# Side-chain swaps in an antibody against a cupin domain

The target is a cupin type-2 domain-containing protein from Nitrobacteraceae.

Target sequence: MQKLFLTSIIAMLISSAHAQGITRDELKRADLTGKDMDVIVTIVTVLPGENLPRHIHPGEEVVYVLDGAMLELPDGSQRQFPTGAATINIRNVPHAEFKVAGDKALKMLTVHIVDKGKPVTEVVK

Starting antibody Fv, with its heavy chain (HC) and light chain (LC) each numbered sequentially: VH: QVQLVQSGAEVKKPGASVKVSCKAFGYTFTDYLIHWVRQAPGQGLEWVGWIRASSGKTKYAQKFQGRVTMTRDTSISTAYMELSRLRSDDTAVYYCARGHVKKEGSGADVWGQGTMVTVSS VL: DIQMTQSPSSVSASVGDRVTIACRASQDVEGFLNWYQQRPGKAPQLLIYAADNLQSGVPSRFSGSGSGTDFTLTINSLQPEDFATYYCQQAYGSPLTFGGGTKLEIK

This is the structural model for those sequences.
């Protein structure tokens, strides 16, 4: 009973969130000295065909691209997101929606410096 | 030389469907996108969606989701837009327009002549 | 949806004038902003893409500028063939959206 219930929950969450195609492997977490914030280091992998929706963070997000990929933009054009690219996404500023195109997964090192007790990522429209 | 040629004007009753065609000439059809944009009489431009000619993948404006279907036939370099359950406010000129795949943010550089669709009882 | 506001809605100008048309987005569009010209009874034609890139075959009297939410189309030395309606269009978010248009009339 408990095993079957757990299996159903896991399968539903994975299916509804496309979780199988997007992974977040948290490597380290610490308090930011002097602030009520977390510092979270994560490896994010987005498989080909997966959509990263428009989203915000309750703090800064530093991104460094470990393995670049082709991205599909909302207008249907494509852009290379190259290995070695870096960006900082500012607190509560939405990033553009994109989909990973081609055959390569997008792999990123991310650092989130975010408010404690809030979701690290919040999808927006 | 590069051009998009659309099918002729249509007059439809409310509740009907219309299918507009857009034939491409002078370029490799499967290397590009086709956007559909409409313009009601005396009004501005409204984006309907796009289709990727190579794969047939589509993206629709949410307002048209469930009523619009975009398809293409690569063997004759032709894109189609079908709009169902027509109502009077669907009366517009419908344009197809070519978009780039590999040139990020480059807009729609070639437009068809437009197809007038009139929906009246 | 990202709303695009153009100003002015219309402008009268003489041949040889410099004309400036403004476009404002309701949010940052990261330079994904296009300008189209539509002559009466014709399909739109691309003038400027990605804020400031002149489309091939478009006369150099047309230029685009701006970033973030505020963009400008400039026509230096207006010619008779520039009598048209001009639309800005963002390509940053779905749905893609156009401004309401600016009608350029000859005095």
């Amino acid at each position: 009973m408990q095993k079957l219930f757990l299996t159903s929950i896991i399968a539903m969450l994975i299916s509804s969130a496309h979780a199988q195609g997007i992974t977040r492997d948290e490597l380290k977490r610490a308090d930011l000295t002097g602030k009520d914030m977390d510092v979270i280091v994560t490896i994010v992998t987005v498989l080909p065909g997966e959509n990263l929706p428009r989203h915000i963070h309750p703090g800064e997000e530093v991104v460094y691209v470990l393995d670049g990929a082709m991205l599909e933009l909302p207008d249907g054009s494509q852009r290379q997101f190259p290995t070695g690219a870096a960006t900082i996404n500012i607190r509560n500023v939405p990033h553009a929606e994109f989909k990973v195109a081609g055959d390569k997964a997008l792999k990123m090192l991310t650092v989130h410096i975010v408010d404690k007790g809030k979701p690290v990522t919040e999808v927006v429209k | 030389q590069v051009q998009l040629v659309q099918s002729g004007a249509e007059v439809k009753k409310p509740g009907a469907s219309v299918k507009v065609s857009c034939k491409a000439f002078g370029y490799t059809f499967t290397d590009y996108l086709i956007h559909w944009v409409r313009q009601a009489p005396g009004q501005g431009l409204e984006w309907v969606g796009w289709i990727r000619a190579s794969s047939g993948k589509t993206k629709y404006a949410q307002k048209f989701q469930g009523r619009v279907t975009m398809t293409r036939d690569t063997s004759i370099s032709t894109a189609y837009m079908e709009l169902s359950r027509l109502r009077s406010d669907d009366t517009a000129v419908y344009y197809c327009a070519r978009g780039h795949v590999k040139k990020e943010g480059s807009g729609a550089d070639v437009w068809g002549q437009g197809t007038m669709v009139t929906v009246s009882s | 949806d990202i709303q695009m506001t153009q100003s002015p809605s219309s402008v009268s100008a003489s041949v040889g004038d410099r004309v400036t048309i403004a476009c404002r987005a309701s949010q940052d569009v990261e330079g994904f902003l296009n300008w189209y010209q539509q002559r009466p009874g014709k399909a739109p034609q691309l003038l400027i893409y990605a804020a400031d890139n002149l489309q091939s075959g478009v006369p150099s009297r047309f230029s685009g500028s701006g970033s973030g939410t505020d963009f400008t189309l400039t026509i230096n030395s207006l010619q008779p063939e520039d009598f048209a309606t001009y639309y800005c269009q963002q390509a940053y978010g779905s749905p893609l959206t156009f401004g309401g248009g600016t009608k350029l009339e000859i005095k």

Every structure and binding verdict here comes from prediction, not measurement.

## CDR-L3 and CDR-H3 along target residues 73 to 79

The mutant containing LC L96F is predicted to bind far more loosely than the starting design, which serves as the reference until a mutant improves on it. LC L96, in CDR-L3, rests against target D75. With phenylalanine there, the complex cannot be modelled reliably, perhaps because the rigid ring needs more room than leucine does.

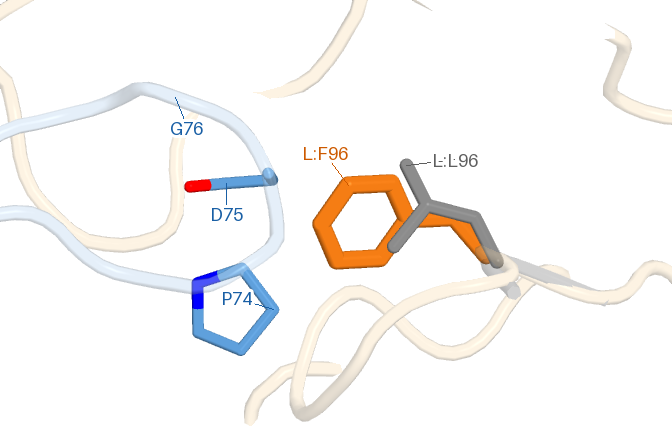
LC L96F laid onto the reference pose near target P74, D75 and G76, with the old side chain gray, the new one orange and the target blue. In every panel, a dashed line is a polar contact in that particular model; the text follows the consensus of the predictions, so the two can differ.

If the reference receives HC V101Q and HC G105K, it is expected to bind less strongly. In CDR-H3, V101 lies against target Q78 and pairs with it backbone to backbone, while the G105 backbone hydrogen-bonds to target S77. The mutant has no dependable pose. Longer side chains may disturb this close main-chain approach, but neither swap can be blamed alone.

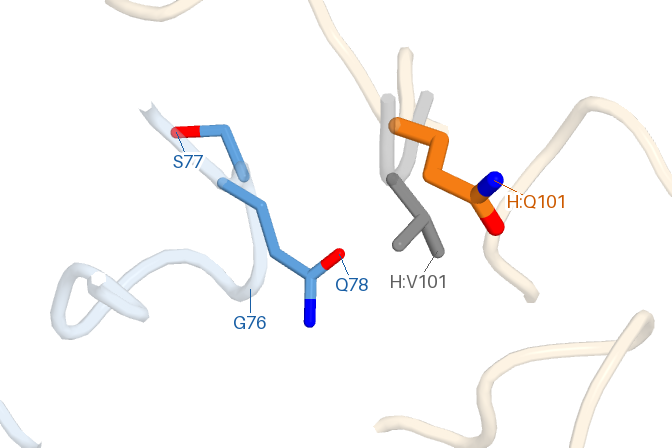
HC V101Q beside target G76, S77 and Q78.

The mutant with HC V101H and LC S94Y is a worse predicted binder than the reference. Rings replace both the valine that meets target Q78 and a CDR-L3 serine that only grazes target P74. Crowding at either site is plausible, though the modelled arrangement is too uncertain to show it.

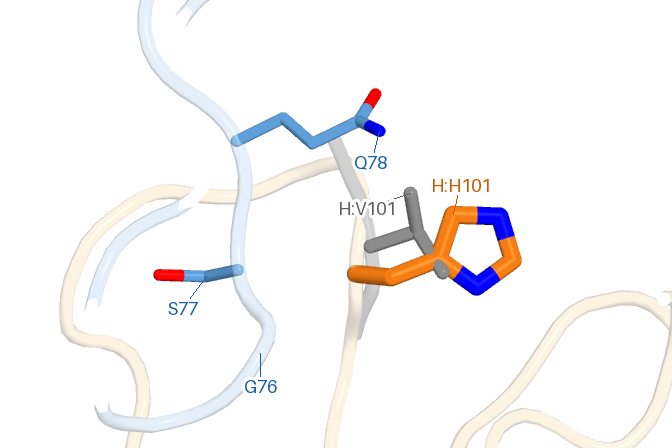
HC V101H beside target G76, S77 and Q78.

In models of the complex, the HC E104D mutant binds about as favorably as the reference, which stays unchanged. The CDR-H3 glutamate lies against target L73 and R79 and forms a salt bridge with that arginine. Aspartate, one carbon shorter, keeps the bridge and the L73 contact but no longer packs against R79, while LC L96 gains contact with target P74. These small changes may cancel.

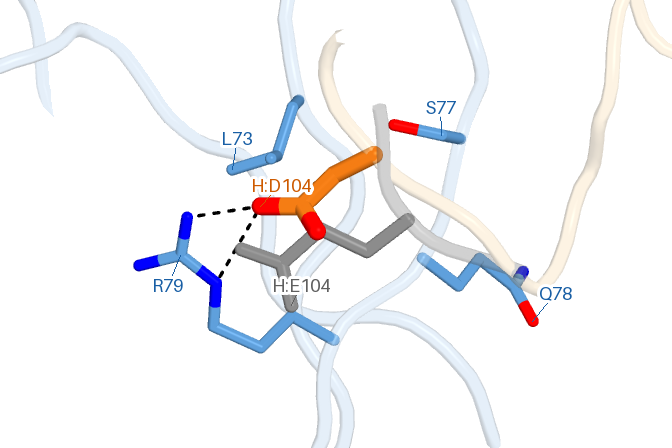
HC E104D with target L73, S77, Q78 and R79.

The predicted effect of HC H100G with HC K102H is reduced target engagement. These CDR-H3 residues only brush target S77 and Q78, respectively, and the mutant cannot be placed with confidence, so contacts explain little. The pair may alter the shape or flexibility of the loop.

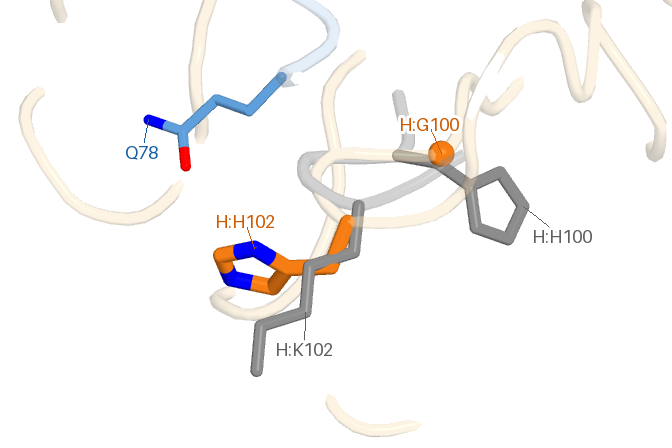
HC H100G and HC K102H near target Q78.

## CDR-H2 and CDR-H3 around the target's P74–D75 loop

The sequence containing HC W50R is predicted to bind more loosely than the reference. The CDR-H2 tryptophan spreads across target E72, D75 and G76 and hydrogen-bonds to the backbone of target P74. Arginine might seem suited to the nearby acids, yet it yields no trustworthy pose, suggesting that the broad ring matters more than a complementary charge.

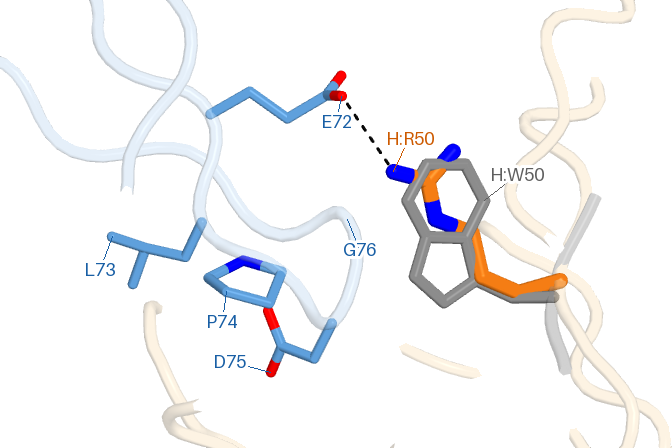
HC W50R alongside target residues E72 to G76.

With the swap HC E104T, the antibody is expected to bind more strongly, and this mutant becomes the reference. Threonine gives up the salt bridge to target R79, stays against target L73 and adds a hydrogen bond to target S77. Elsewhere, HC R52 settles against target Q78, and the backbones of HC G105 and LC S94 bond to target D75 and E97, respectively. Since shortening to aspartate makes little difference, the benefit probably comes from threonine's hydroxyl or its neutral, branched shape.

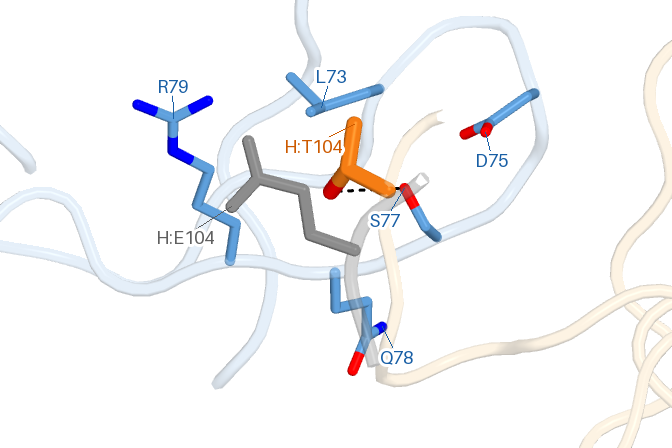
HC E104T with target L73, D75, S77, Q78 and R79.

The HC W50P mutant is a far worse predicted binder than the new reference. Proline has neither the surface to cover target E72, D75 and G76 nor a hydrogen-bond donor for target P74, and no reliable complex emerges. Its constrained backbone may also distort the base of CDR-H2.

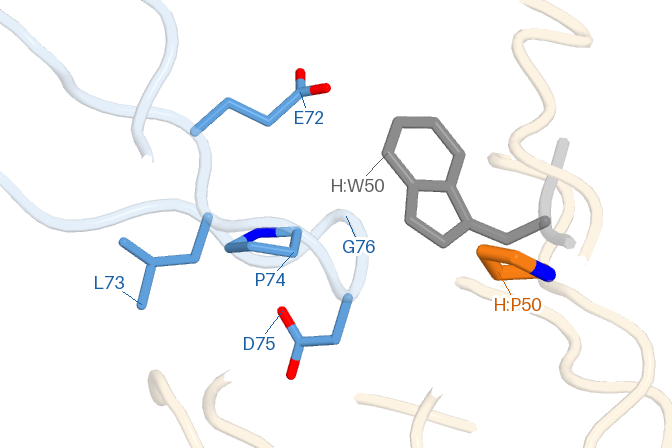
HC W50P alongside target residues E72 to G76.

## The light chain near target R54 and residues 93 to 97

In the models, the LC S94D mutant binds far less favorably than the reference. The backbone of LC S94 hydrogen-bonds to target E97, so aspartate would put one negative charge near another. Repulsion is a reasonable inference, although the mutant's placement is too doubtful to confirm it.

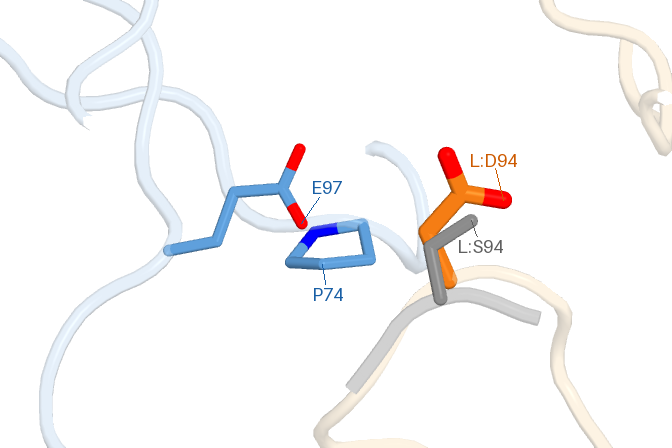
LC S94D near target P74 and E97.

The computed effect of LC E30R is improved target engagement, and the swap joins HC E104T in the reference. The CDR-L1 glutamate has no lasting contact with the target. Arginine hydrogen-bonds to the backbone of target P94, and LC Y92 gains a bond to the same backbone. Arginine's reach and donor groups probably suit a carbonyl oxygen to which glutamate has nothing to donate.

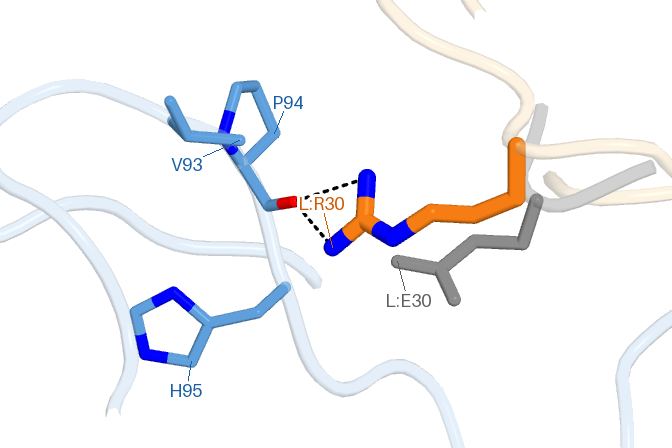
LC E30R beside target V93, P94 and H95.

The mutant carrying LC G93N is predicted to bind far more loosely. This CDR-L3 glycine lightly touches target R54, P74 and E97. Asparagine leans on target R54, while LC I2 loses its own contact with that arginine and HC K59 gains a salt bridge to target E97. These trades do not obviously explain so large a drop, so the loop may depend on glycine's small size or backbone freedom.

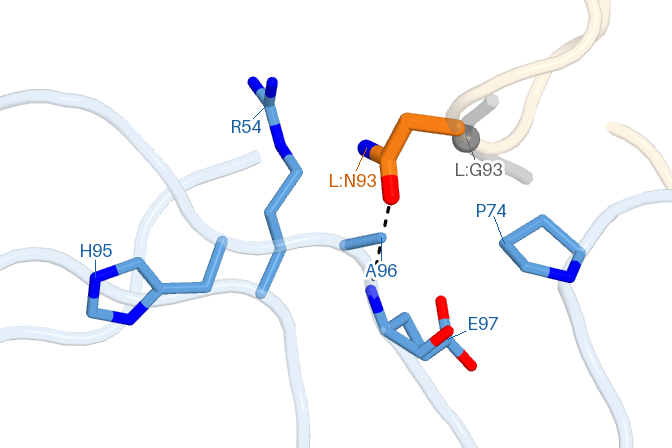
LC G93N among target R54, P74, H95, A96 and E97.

## CDR-H2 and the light-chain loops

If the reference takes HC K57H and LC A91T, it is expected to bind more strongly, and both swaps are carried forward. HC K57, in CDR-H2, pairs with target E72 near target K99 in the starting design but has no steady contact by this stage. Histidine just reaches K99. In CDR-L3, alanine grazes target D75, and threonine grazes target P74 as well. Less positive charge near K99 or a snugger fit at P74 could help, but the contacts are faint and neither swap is tested alone.

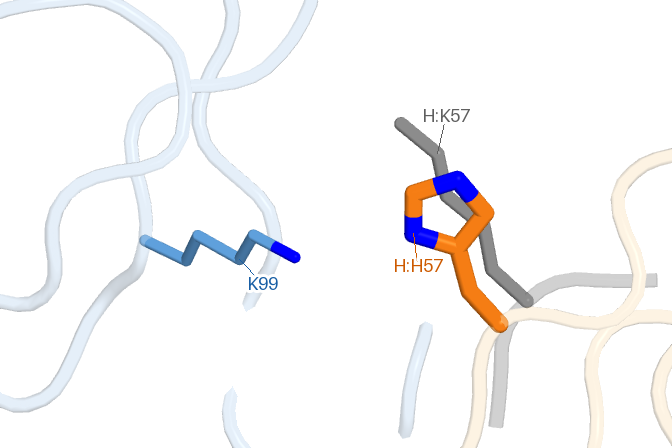
HC K57H near target K99.

The mutant with HC H57Y and LC Y92T is a worse predicted binder than this reference. Tyrosine at HC 57 loses the light touch on target K99. In CDR-L3, Y92 lies against target R54, whereas threonine only skims target R54, P74 and E97. Aromatic rings make good partners for arginine's flat head, so that loss may matter, though the two swaps cannot be separated.

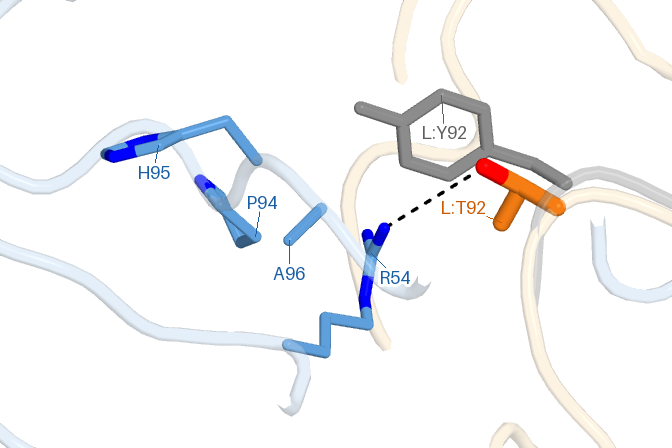
LC Y92T with target R54, P94, H95 and A96.

Modelled on the current reference, the HC W50R mutant binds less favorably, as it does on the starting design. Here the contacts can be read: arginine forms a salt bridge with target E72, hydrogen-bonds to the backbones of target L73 and P74, and rests on target D75 and G76. The added polar bonds apparently do not repay the loss of the ring and the cost of stripping water from a charge.

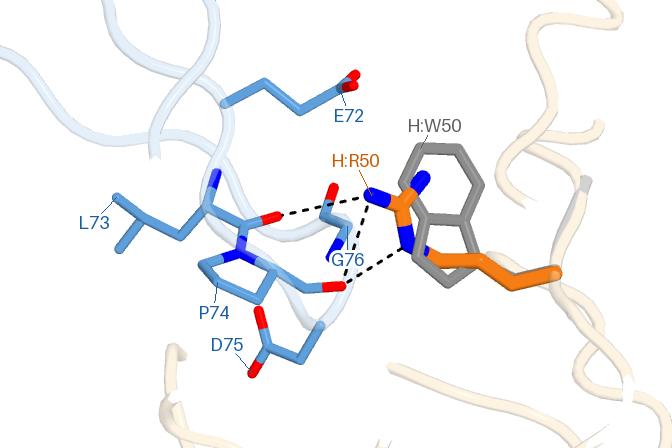
HC W50R with target E72, L73, P74, D75 and G76.

The predicted effect of HC W50H with LC R30F is greatly reduced target engagement. Of tryptophan's contacts, histidine retains only target G76. Phenylalanine lies against target V93 but cannot make arginine's hydrogen bond to target P94. LC Y92 gains bonds to the backbones of target P94 and A96, which seem too little to compensate. Either swap, or both, could cause the drop.

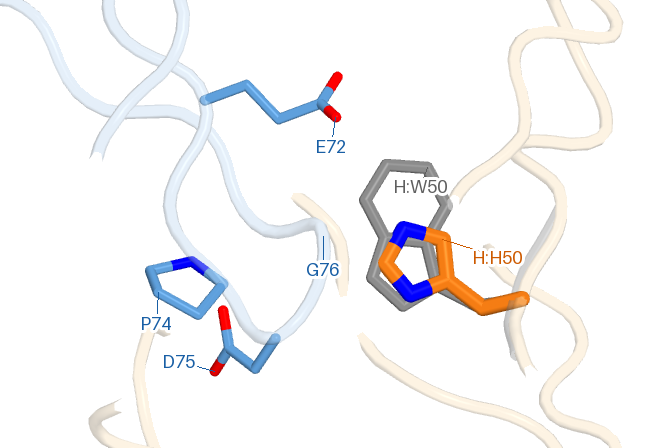
HC W50H near target E72, P74, D75 and G76, with the reference laid onto the mutant's pose.

## The whole interface

The best design carries HC K57H, HC E104T, LC E30R and LC A91T. It has a confidently modelled interface and is predicted to bind far better than the start.

Final sequence: VH: QVQLVQSGAEVKKPGASVKVSCKAFGYTFTDYLIHWVRQAPGQGLEWVGWIRASSGHTKYAQKFQGRVTMTRDTSISTAYMELSRLRSDDTAVYYCARGHVKKTGSGADVWGQGTMVTVSS VL: DIQMTQSPSSVSASVGDRVTIACRASQDVRGFLNWYQQRPGKAPQLLIYAADNLQSGVPSRFSGSGSGTDFTLTINSLQPEDFATYYCQQTYGSPLTFGGGTKLEIK

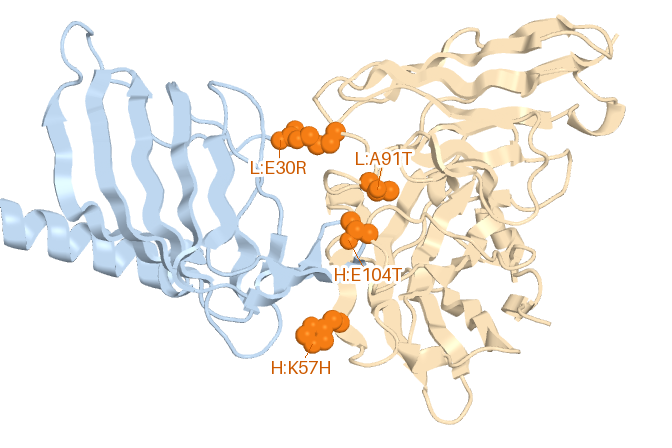
The final complex, with the target pale blue, the antibody pale orange and the side chains that differ from the start as orange spheres.

The predictions favor a heavy chain that closely follows target residues 72 to 79. HC W50 supplies a broad aromatic face, HC R52 a salt bridge to target E72, and HC L33 a nonpolar contact with target G76. CDR-H3 does best with compact residues at its contact points: V101 and G105 bond through their backbones, and threonine is preferred to either acid at HC 104.

On the light chain, the predictions favor a long hydrogen-bond donor at LC 30 for target P94, leucine at LC 96 against target P74 and D75, and small residues at LC 93 and 94. LC I2, Q27 and Y92 gather around target R54, while LC D1 and Q27 bond to the backbone of target K125. HC H57 and LC T91 are supported only as a pair.

The models argue against replacing HC W50, even with a residue that makes more polar bonds. They also disfavor adding bulk at LC 93 or 96 and placing an acid at LC 94 beside target E97.